The target is an ArnR1-like winged helix-turn-helix domain-containing protein: MAEYRTHMKIIGDILSTTRDDLQDEDGATVTYLIRKANVSHSRISRILKTLVSQGLLEQVDSQGSNKYKISPTGREFLQAYYKFTSFADNFGLNI

The starting design is an 85-residue minibinder: SFEDDVLELIRLMKKKLESAGGSSIDQILRNKDDFLRFLRFYKRLLAGDSDDEEEVERRIDKVMEEMEEFMEEELKKLKKKKKKK

The site is mostly helical and hydrophobic. Binder helix 1 lies against target Phe84, Phe87, Phe91, Leu93 and Ile95, while helix 2 runs from target Phe87 past Phe77 toward Ile11 and His7. All structures and binding outcomes here are computer predictions, not measurements.

Each step mutates the reference, meaning the best design so far. Mutated residues belong to the binder, and the residues they touch belong to the target.

What do Leu9→Ile and Leu12→Ile do? Both leucines touch target Phe91, and Leu9 also meets Phe84, Ala88 and Leu93.

Result: Predicted binding is reduced, and the start remains the reference. No reliable pose emerges. Isoleucine branches near the backbone, which may suit this helix less well.

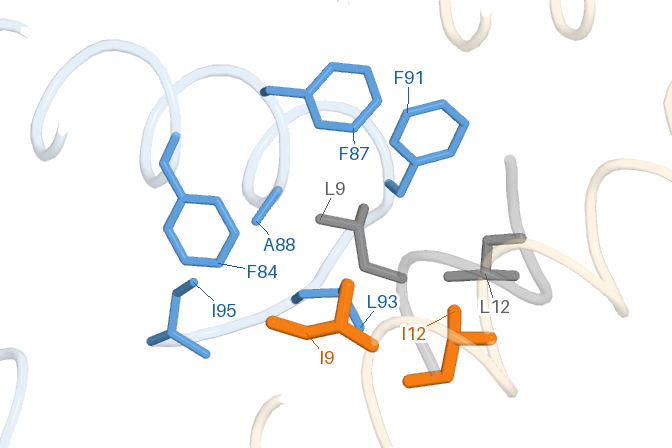
Leu9→Ile and Leu12→Ile near target Phe84, Phe91 and Leu93, with old side chains gray, new ones orange and target residues blue. Dashes in these pictures mark polar contacts in a single prediction; the text counts only contacts that most of the models share.

What about Met13→Leu, Ile28→Thr and Arg44→Phe? Met13 touches target Phe87 and Phe91, Ile28 touches Phe87, and Arg44 hydrogen-bonds to Gln54.

Result: The variant is predicted to bind worse and is dropped. Its placement is uncertain, but threonine offers less hydrophobic surface and phenylalanine cannot make arginine's hydrogen bond, so either could contribute.

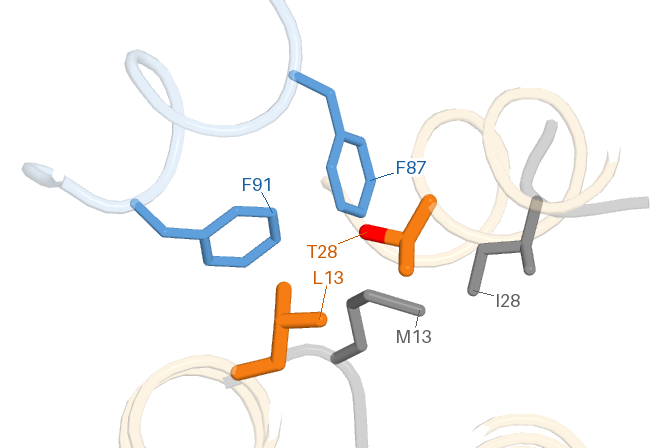
Met13→Leu and Ile28→Thr beside target Phe87 and Phe91.

How do Phe2→Ile, Asn31→Leu and Arg44→Leu fare? Phe2 rests against target Met8, Phe84 and Ile95, Asn31 grazes Lys83, and Arg44 bonds to Gln54.

Result: The set is computed to be unfavorable and is not kept. Without a dependable pose, lost aromatic packing and a lost hydrogen bond are only possible explanations.

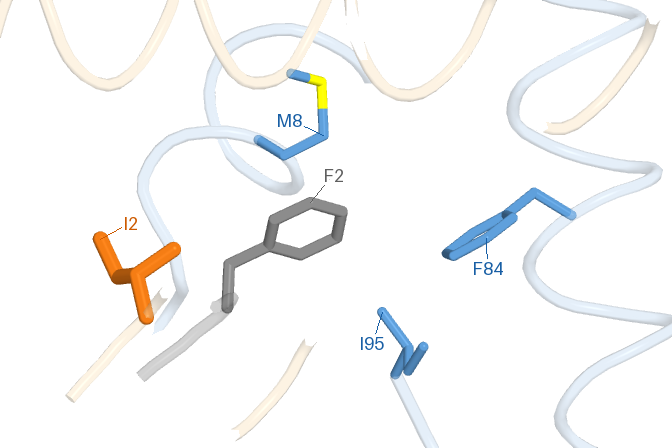
Phe2→Ile, overlaid on the earlier pose, with target Met8, Phe84 and Ile95.

What follows from Ile28→Phe, Arg37→Phe, Phe41→Trp and Asp52→Gly? Ile28 touches target Phe87 and Phe41 touches Phe77, while Arg37 and loop residue Asp52 have no steady partner.

Result: Predicted binding is improved, and this becomes the reference. Phe37 lies against target Glu76, Phe77 and Ala80, and Trp41 spans Gln54, Leu56, Thr73 and Phe77. Phe28 stays on Phe87, and Gly52 remains free. Broader aromatic coverage around target Phe77 probably helps, though no mutation is tested alone.

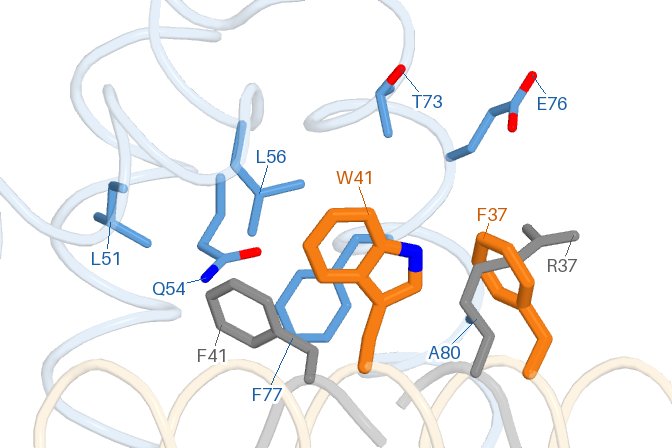
Phe41→Trp and Arg37→Phe with target Gln54, Leu56, Thr73, Glu76, Phe77 and Ala80.

What happens with Leu9→Val, Lys16→Arg and Ile60→Met? Leu9 sits among target Phe84, Phe87, Ala88, Phe91 and Leu93, Lys16 touches Phe91, and Ile60 in helix 3 has no lasting contact.

Result: Predicted binding is essentially unchanged, so the reference stands. Val9 meets target Leu93 and Ile95, and Arg16 adds a hydrogen bond to the Phe91 backbone. Gains and losses along helix 1 may cancel.

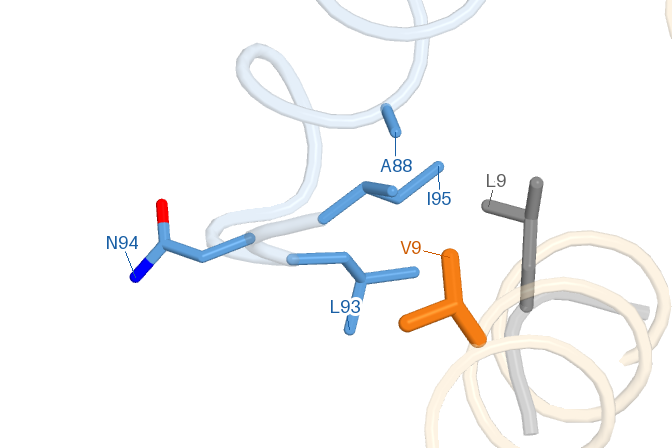
Leu9→Val near target Ala88, Leu93 and Ile95, with the old binder overlaid on the new pose.

And if Leu9→Val comes with Met13→Thr and Asp49→Glu? Leu9 occupies the same hydrophobic patch, Met13 touches target Phe87 and Phe91, and Asp49 hydrogen-bonds to His7 and forms a salt bridge with Arg46.

Result: This design is predicted to bind better and is carried forward. The pose shifts: Val9 meets target Phe84 and Ile95, Thr13 brushes Leu93, and Glu49 keeps the His7 bond while leaning on His7 and Thr50. Binder Asp5 gains hydrogen bonds to the backbone of target His7 and Met8. The benefit may come from this overall reseating.

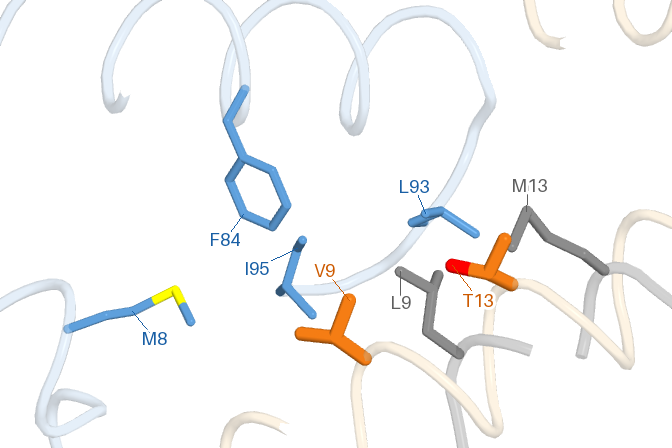
Leu9→Val and Met13→Thr near target Met8, Phe84, Leu93 and Ile95, with the old binder overlaid on the new pose.

What do Ile25→Val, Tyr42→Phe and Leu45→Ile do in helix 2? Ile25 skims target Phe91, Tyr42 touches Met8 and hydrogen-bonds to its backbone, and Leu45 contacts Ile11, Thr50, Leu51, Gln54, Leu56 and Phe77.

Result: Predicted binding is greatly reduced, and the reference stays. The variant cannot be placed reliably. Removing the hydrogen-bonding tyrosine hydroxyl is a plausible cause, but the mutations cannot be separated.

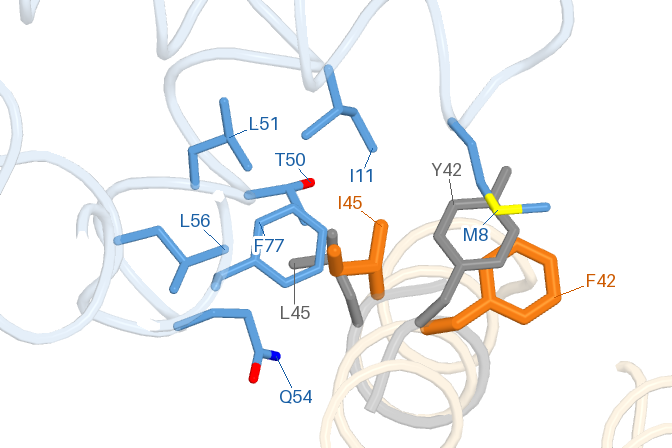
Leu45→Ile and Tyr42→Phe with target Met8, Ile11, Leu51, Leu56 and Phe77.

How about Lys16→Arg, Ser24→Ile and Phe38→Leu? Lys16 touches target Phe91 and Leu93, Ser24 just reaches Phe91, and Phe38 sits among Met8, Phe77, Ala80, Tyr81 and Phe84.

Result: The combination is computed to be favorable and becomes the reference. Arg16 stays on target Phe91 and hydrogen-bonds to the Asn90 backbone, Ile24 covers Phe87, Asn90 and Phe91, and Leu38 keeps its predecessor's partners. Binder Phe2 settles against target Met8, Phe84 and Ile95, while Asp5 loses its backbone bonds. Placing a hydrophobic side chain beside the target's rings at position 24 plausibly contributes.

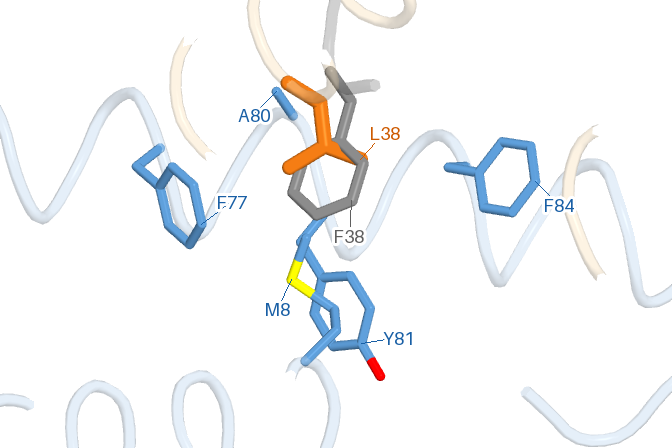
Phe38→Leu among target Met8, Phe77, Ala80, Tyr81 and Phe84.

What comes of Leu12→Ser, Leu38→Phe and Tyr42→Phe? Leu12 touches target Phe91 and Leu93, Leu38 fills the pocket just described, and Tyr42 rests on Met8.

Result: The variant is predicted to bind far worse and is discarded. Ser12 only grazes target Leu93, Phe38 trades Met8 for Ile95, and Phe42 still touches Met8. Lost hydrophobic packing at position 12 may matter. Tyr42→Phe again accompanies a large drop, although the tyrosine shows no hydrogen bond to the target in this reference.

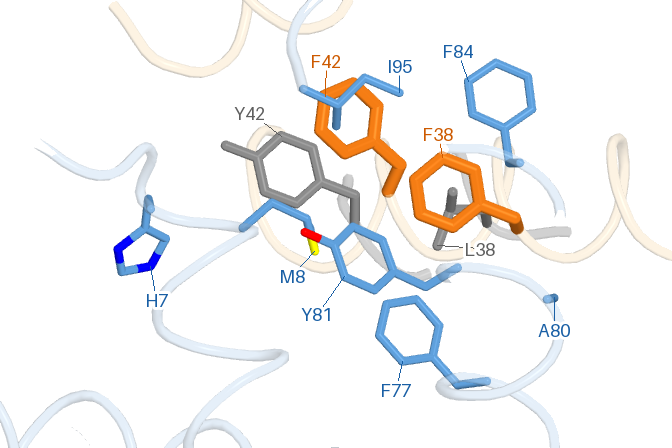
Leu38→Phe and Tyr42→Phe with target Met8, Phe77, Tyr81, Phe84 and Ile95.

How do Arg16→Ser, Asp34→Lys and Leu45→Val fare? Arg16 engages target Asn90 and Phe91, Asp34 touches Ala80 and forms a salt bridge with Lys83, and Leu45 contacts Ile11, Leu51, Gln54, Leu56 and Phe77.

Result: Predicted binding is about the same, and the reference is retained. Ser16 loses contact, Lys34 keeps its neighbors without the salt bridge, and Val45 reaches only target Leu51. These interactions may be dispensable, or offset by new ones such as binder Tyr42 against target Phe77.

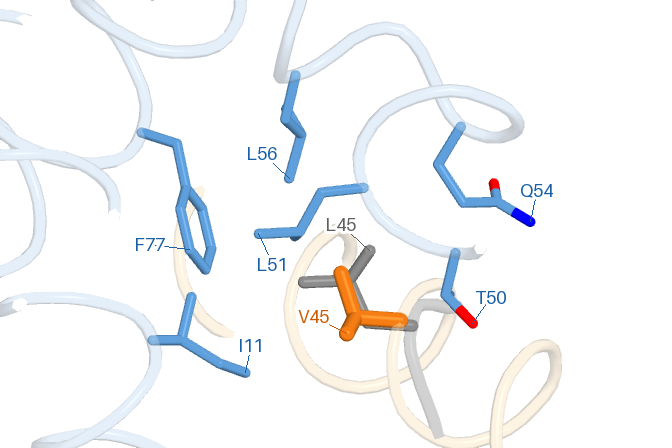
Leu45→Val with target Ile11, Leu51, Gln54, Leu56 and Phe77.

What is the effect of Phe2→His and Asp51→His? Phe2 lies against target Met8, Phe84 and Ile95, and loop residue Asp51 forms a salt bridge with Arg46.

Result: The pair is computed to be strongly unfavorable and is dropped. His2 touches target His7 instead, His51 hardly reaches Arg46, and binder Val6 and Val9 leave target Phe84. A polar ring probably anchors helix 1 poorly, though the lost salt bridge may also count.

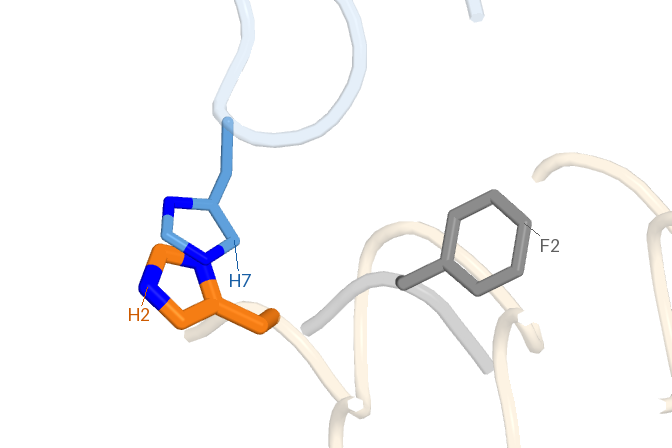
Phe2→His beside target His7, with the old binder overlaid on the new pose.

What about Ile24→Phe with Leu38→Ile? Ile24 covers target Phe87, Asn90 and Phe91, and Leu38 touches Met8, Phe77, Ala80, Tyr81 and Phe84.

Result: Predicted binding is reduced, leaving the reference in place. Phe24 keeps the same partners, but Ile38 loses target Met8 and Phe84, suggesting that isoleucine's shape spans this pocket less well.

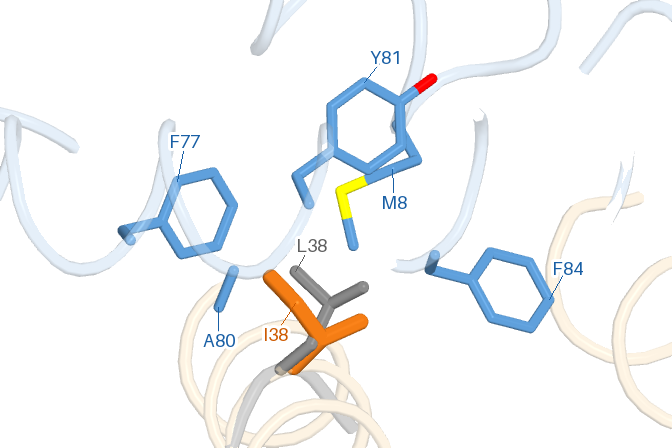
Leu38→Ile among target Met8, Phe77, Ala80, Tyr81 and Phe84.

What happens with Ala20→Gly and Leu45→Ile? Ala20 sits in a loop without steady target contact, and Leu45 touches Ile11, Leu51, Gln54, Leu56 and Phe77.

Result: The design is predicted to bind better and becomes the reference. Ile45 keeps the hydrophobic partners but leaves target Gln54, and Gly20 gains none. The contacts do not explain the improvement; glycine might ease the loop. Evidently Leu45→Ile can be tolerated, which points toward Tyr42→Phe or Ile25→Val for the earlier drop.

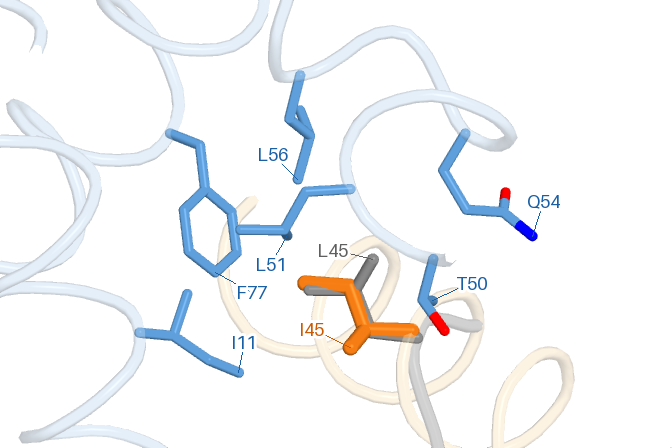
Leu45→Ile with target Ile11, Leu51, Gln54, Leu56 and Phe77.

What do Arg11→Ala, Lys32→Ala and Trp41→Asn do? Arg11 and Lys32 have no stable partners, while Trp41 spans target Gln54, Leu56, Thr73 and Phe77.

Result: Predicted binding is sharply reduced, and none is kept. The pose shifts, Ala32 meets target Phe84, and neither Ala11 nor Asn41 holds a contact. Losing tryptophan's broad ring is the likeliest cause.

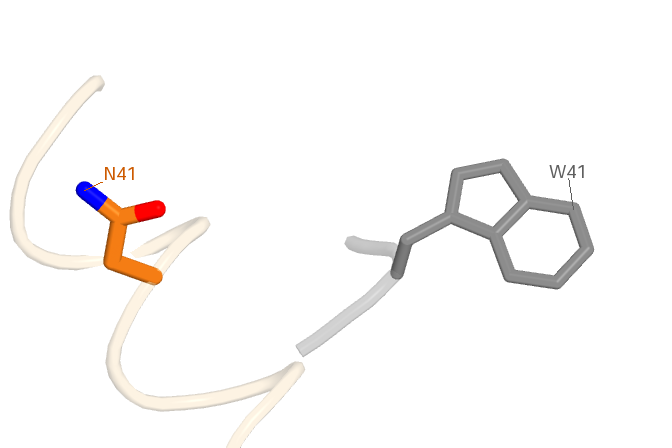
Trp41→Asn, with the old binder overlaid on the new pose and no target residue near enough to draw.

How do Val9→Leu and Ile45→Trp fare? Val9 touches target Phe84, Phe87 and Ala88, and Ile45 touches Ile11, Leu51, Leu56 and Phe77.

Result: The variant is predicted to bind much worse and is set aside. Leu9 adds target Phe91 and Leu93, while Trp45 exchanges Leu56 and Phe77 for Ile47 and Thr50. Tryptophan may be too bulky here, though Leu9 could share responsibility.

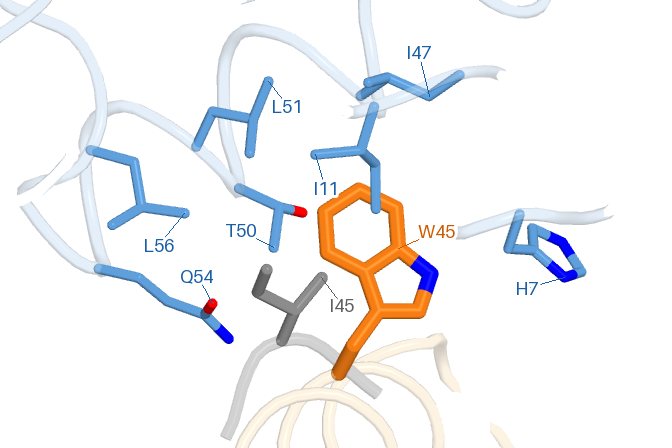
Ile45→Trp with target Ile11, Ile47, Thr50, Leu51 and Leu56.

What follows from Asp5→Trp, Thr13→Phe, Arg16→Asn and Gly48→Ser? Asp5 touches target Ile95, Thr13 brushes Phe87 and Phe91, Arg16 engages Asn90 and Phe91, and Gly48 skims Thr50 and Gln54.

Result: The set is computed to be unfavorable, so the reference holds. Trp5 spreads over target Phe84, Thr85, Ala88, Leu93 and Ile95, Phe13 meets Phe87 and Phe91, and Ser48 meets Gln54. However, Asn16 lacks the Asn90 bond, and binder Phe2 and Ile45 lose target Phe84 and Leu51, respectively. Added bulk may disturb existing packing.

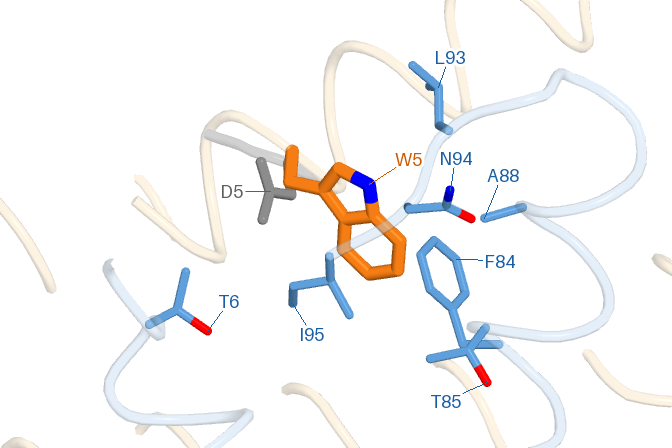
Asp5→Trp with target Phe84, Thr85, Ala88, Leu93 and Ile95.

What comes of Val9→Leu, Phe28→Arg and Asn31→Gln? Val9 touches target Phe84, Phe87 and Ala88, Phe28 rests on Phe87, and Asn31 grazes Lys83.

Result: Predicted binding is greatly reduced, and the variant is dropped. Leu9 again adds target Phe91 and Leu93, Arg28 stays on Phe87, and Gln31 has no steady partner. Binder Gln27 loses target Phe87 and Asn90. A charge may suit this hydrophobic patch poorly, but Val9→Leu has also accompanied a large drop before.

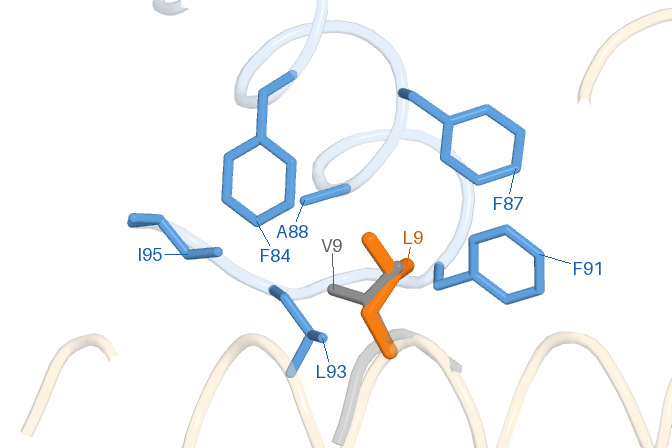
Val9→Leu with target Phe84, Phe87, Ala88, Phe91 and Leu93.

The best design overall comes from the Ala20→Gly and Leu45→Ile step and is predicted to bind far better than the start. It also carries Leu9→Val, Met13→Thr, Lys16→Arg, Ser24→Ile, Ile28→Phe, Arg37→Phe, Phe38→Leu, Phe41→Trp, Asp49→Glu and Asp52→Gly.

Its sequence is: SFEDDVLEVIRLTKKRLESGGGSIIDQFLRNKDDFLFLLRWYKRILAGESDGEEEVERRIDKVMEEMEEFMEEELKKLKKKKKKK

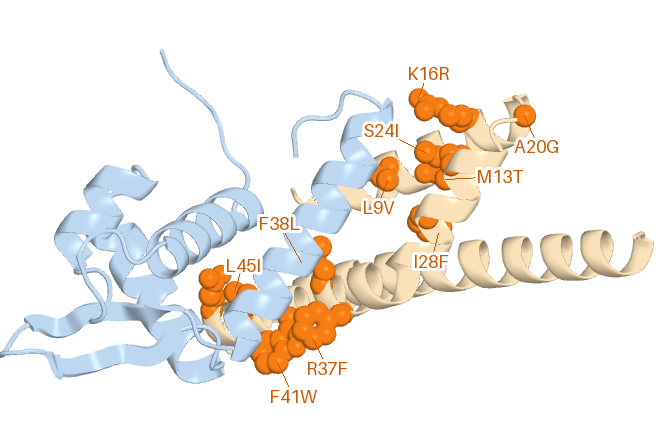
The final complex, with the target pale blue, the binder pale orange and side chains that differ from the start as orange spheres.

What does this target want from a binder? The predictions favor a well-fitted hydrophobic face across helices 1 and 2, although each preference is inferred from grouped mutations. Around target Phe77 and Met8, they favor aromatic Phe37, Trp41 and Tyr42 on the binder, with leucine at 38 and a medium aliphatic residue such as isoleucine at 45. Along target Phe84, Phe87 and Phe91, they favor binder Phe2, Phe28 and the unmutated Phe35, a compact Val9, and aliphatic Leu12 and Ile24. At the edges, binder Glu49 and Arg16 supply hydrogen bonds, though Arg16 and the Asp34 salt bridge appear replaceable.

The predictions disfavor designs with polar residues at binder positions 2, 12, 28 or 41, phenylalanine at 42, isoleucine at 38, tryptophan at 45, or leucine restored at 9. Extra contacts alone do not ensure better predicted binding.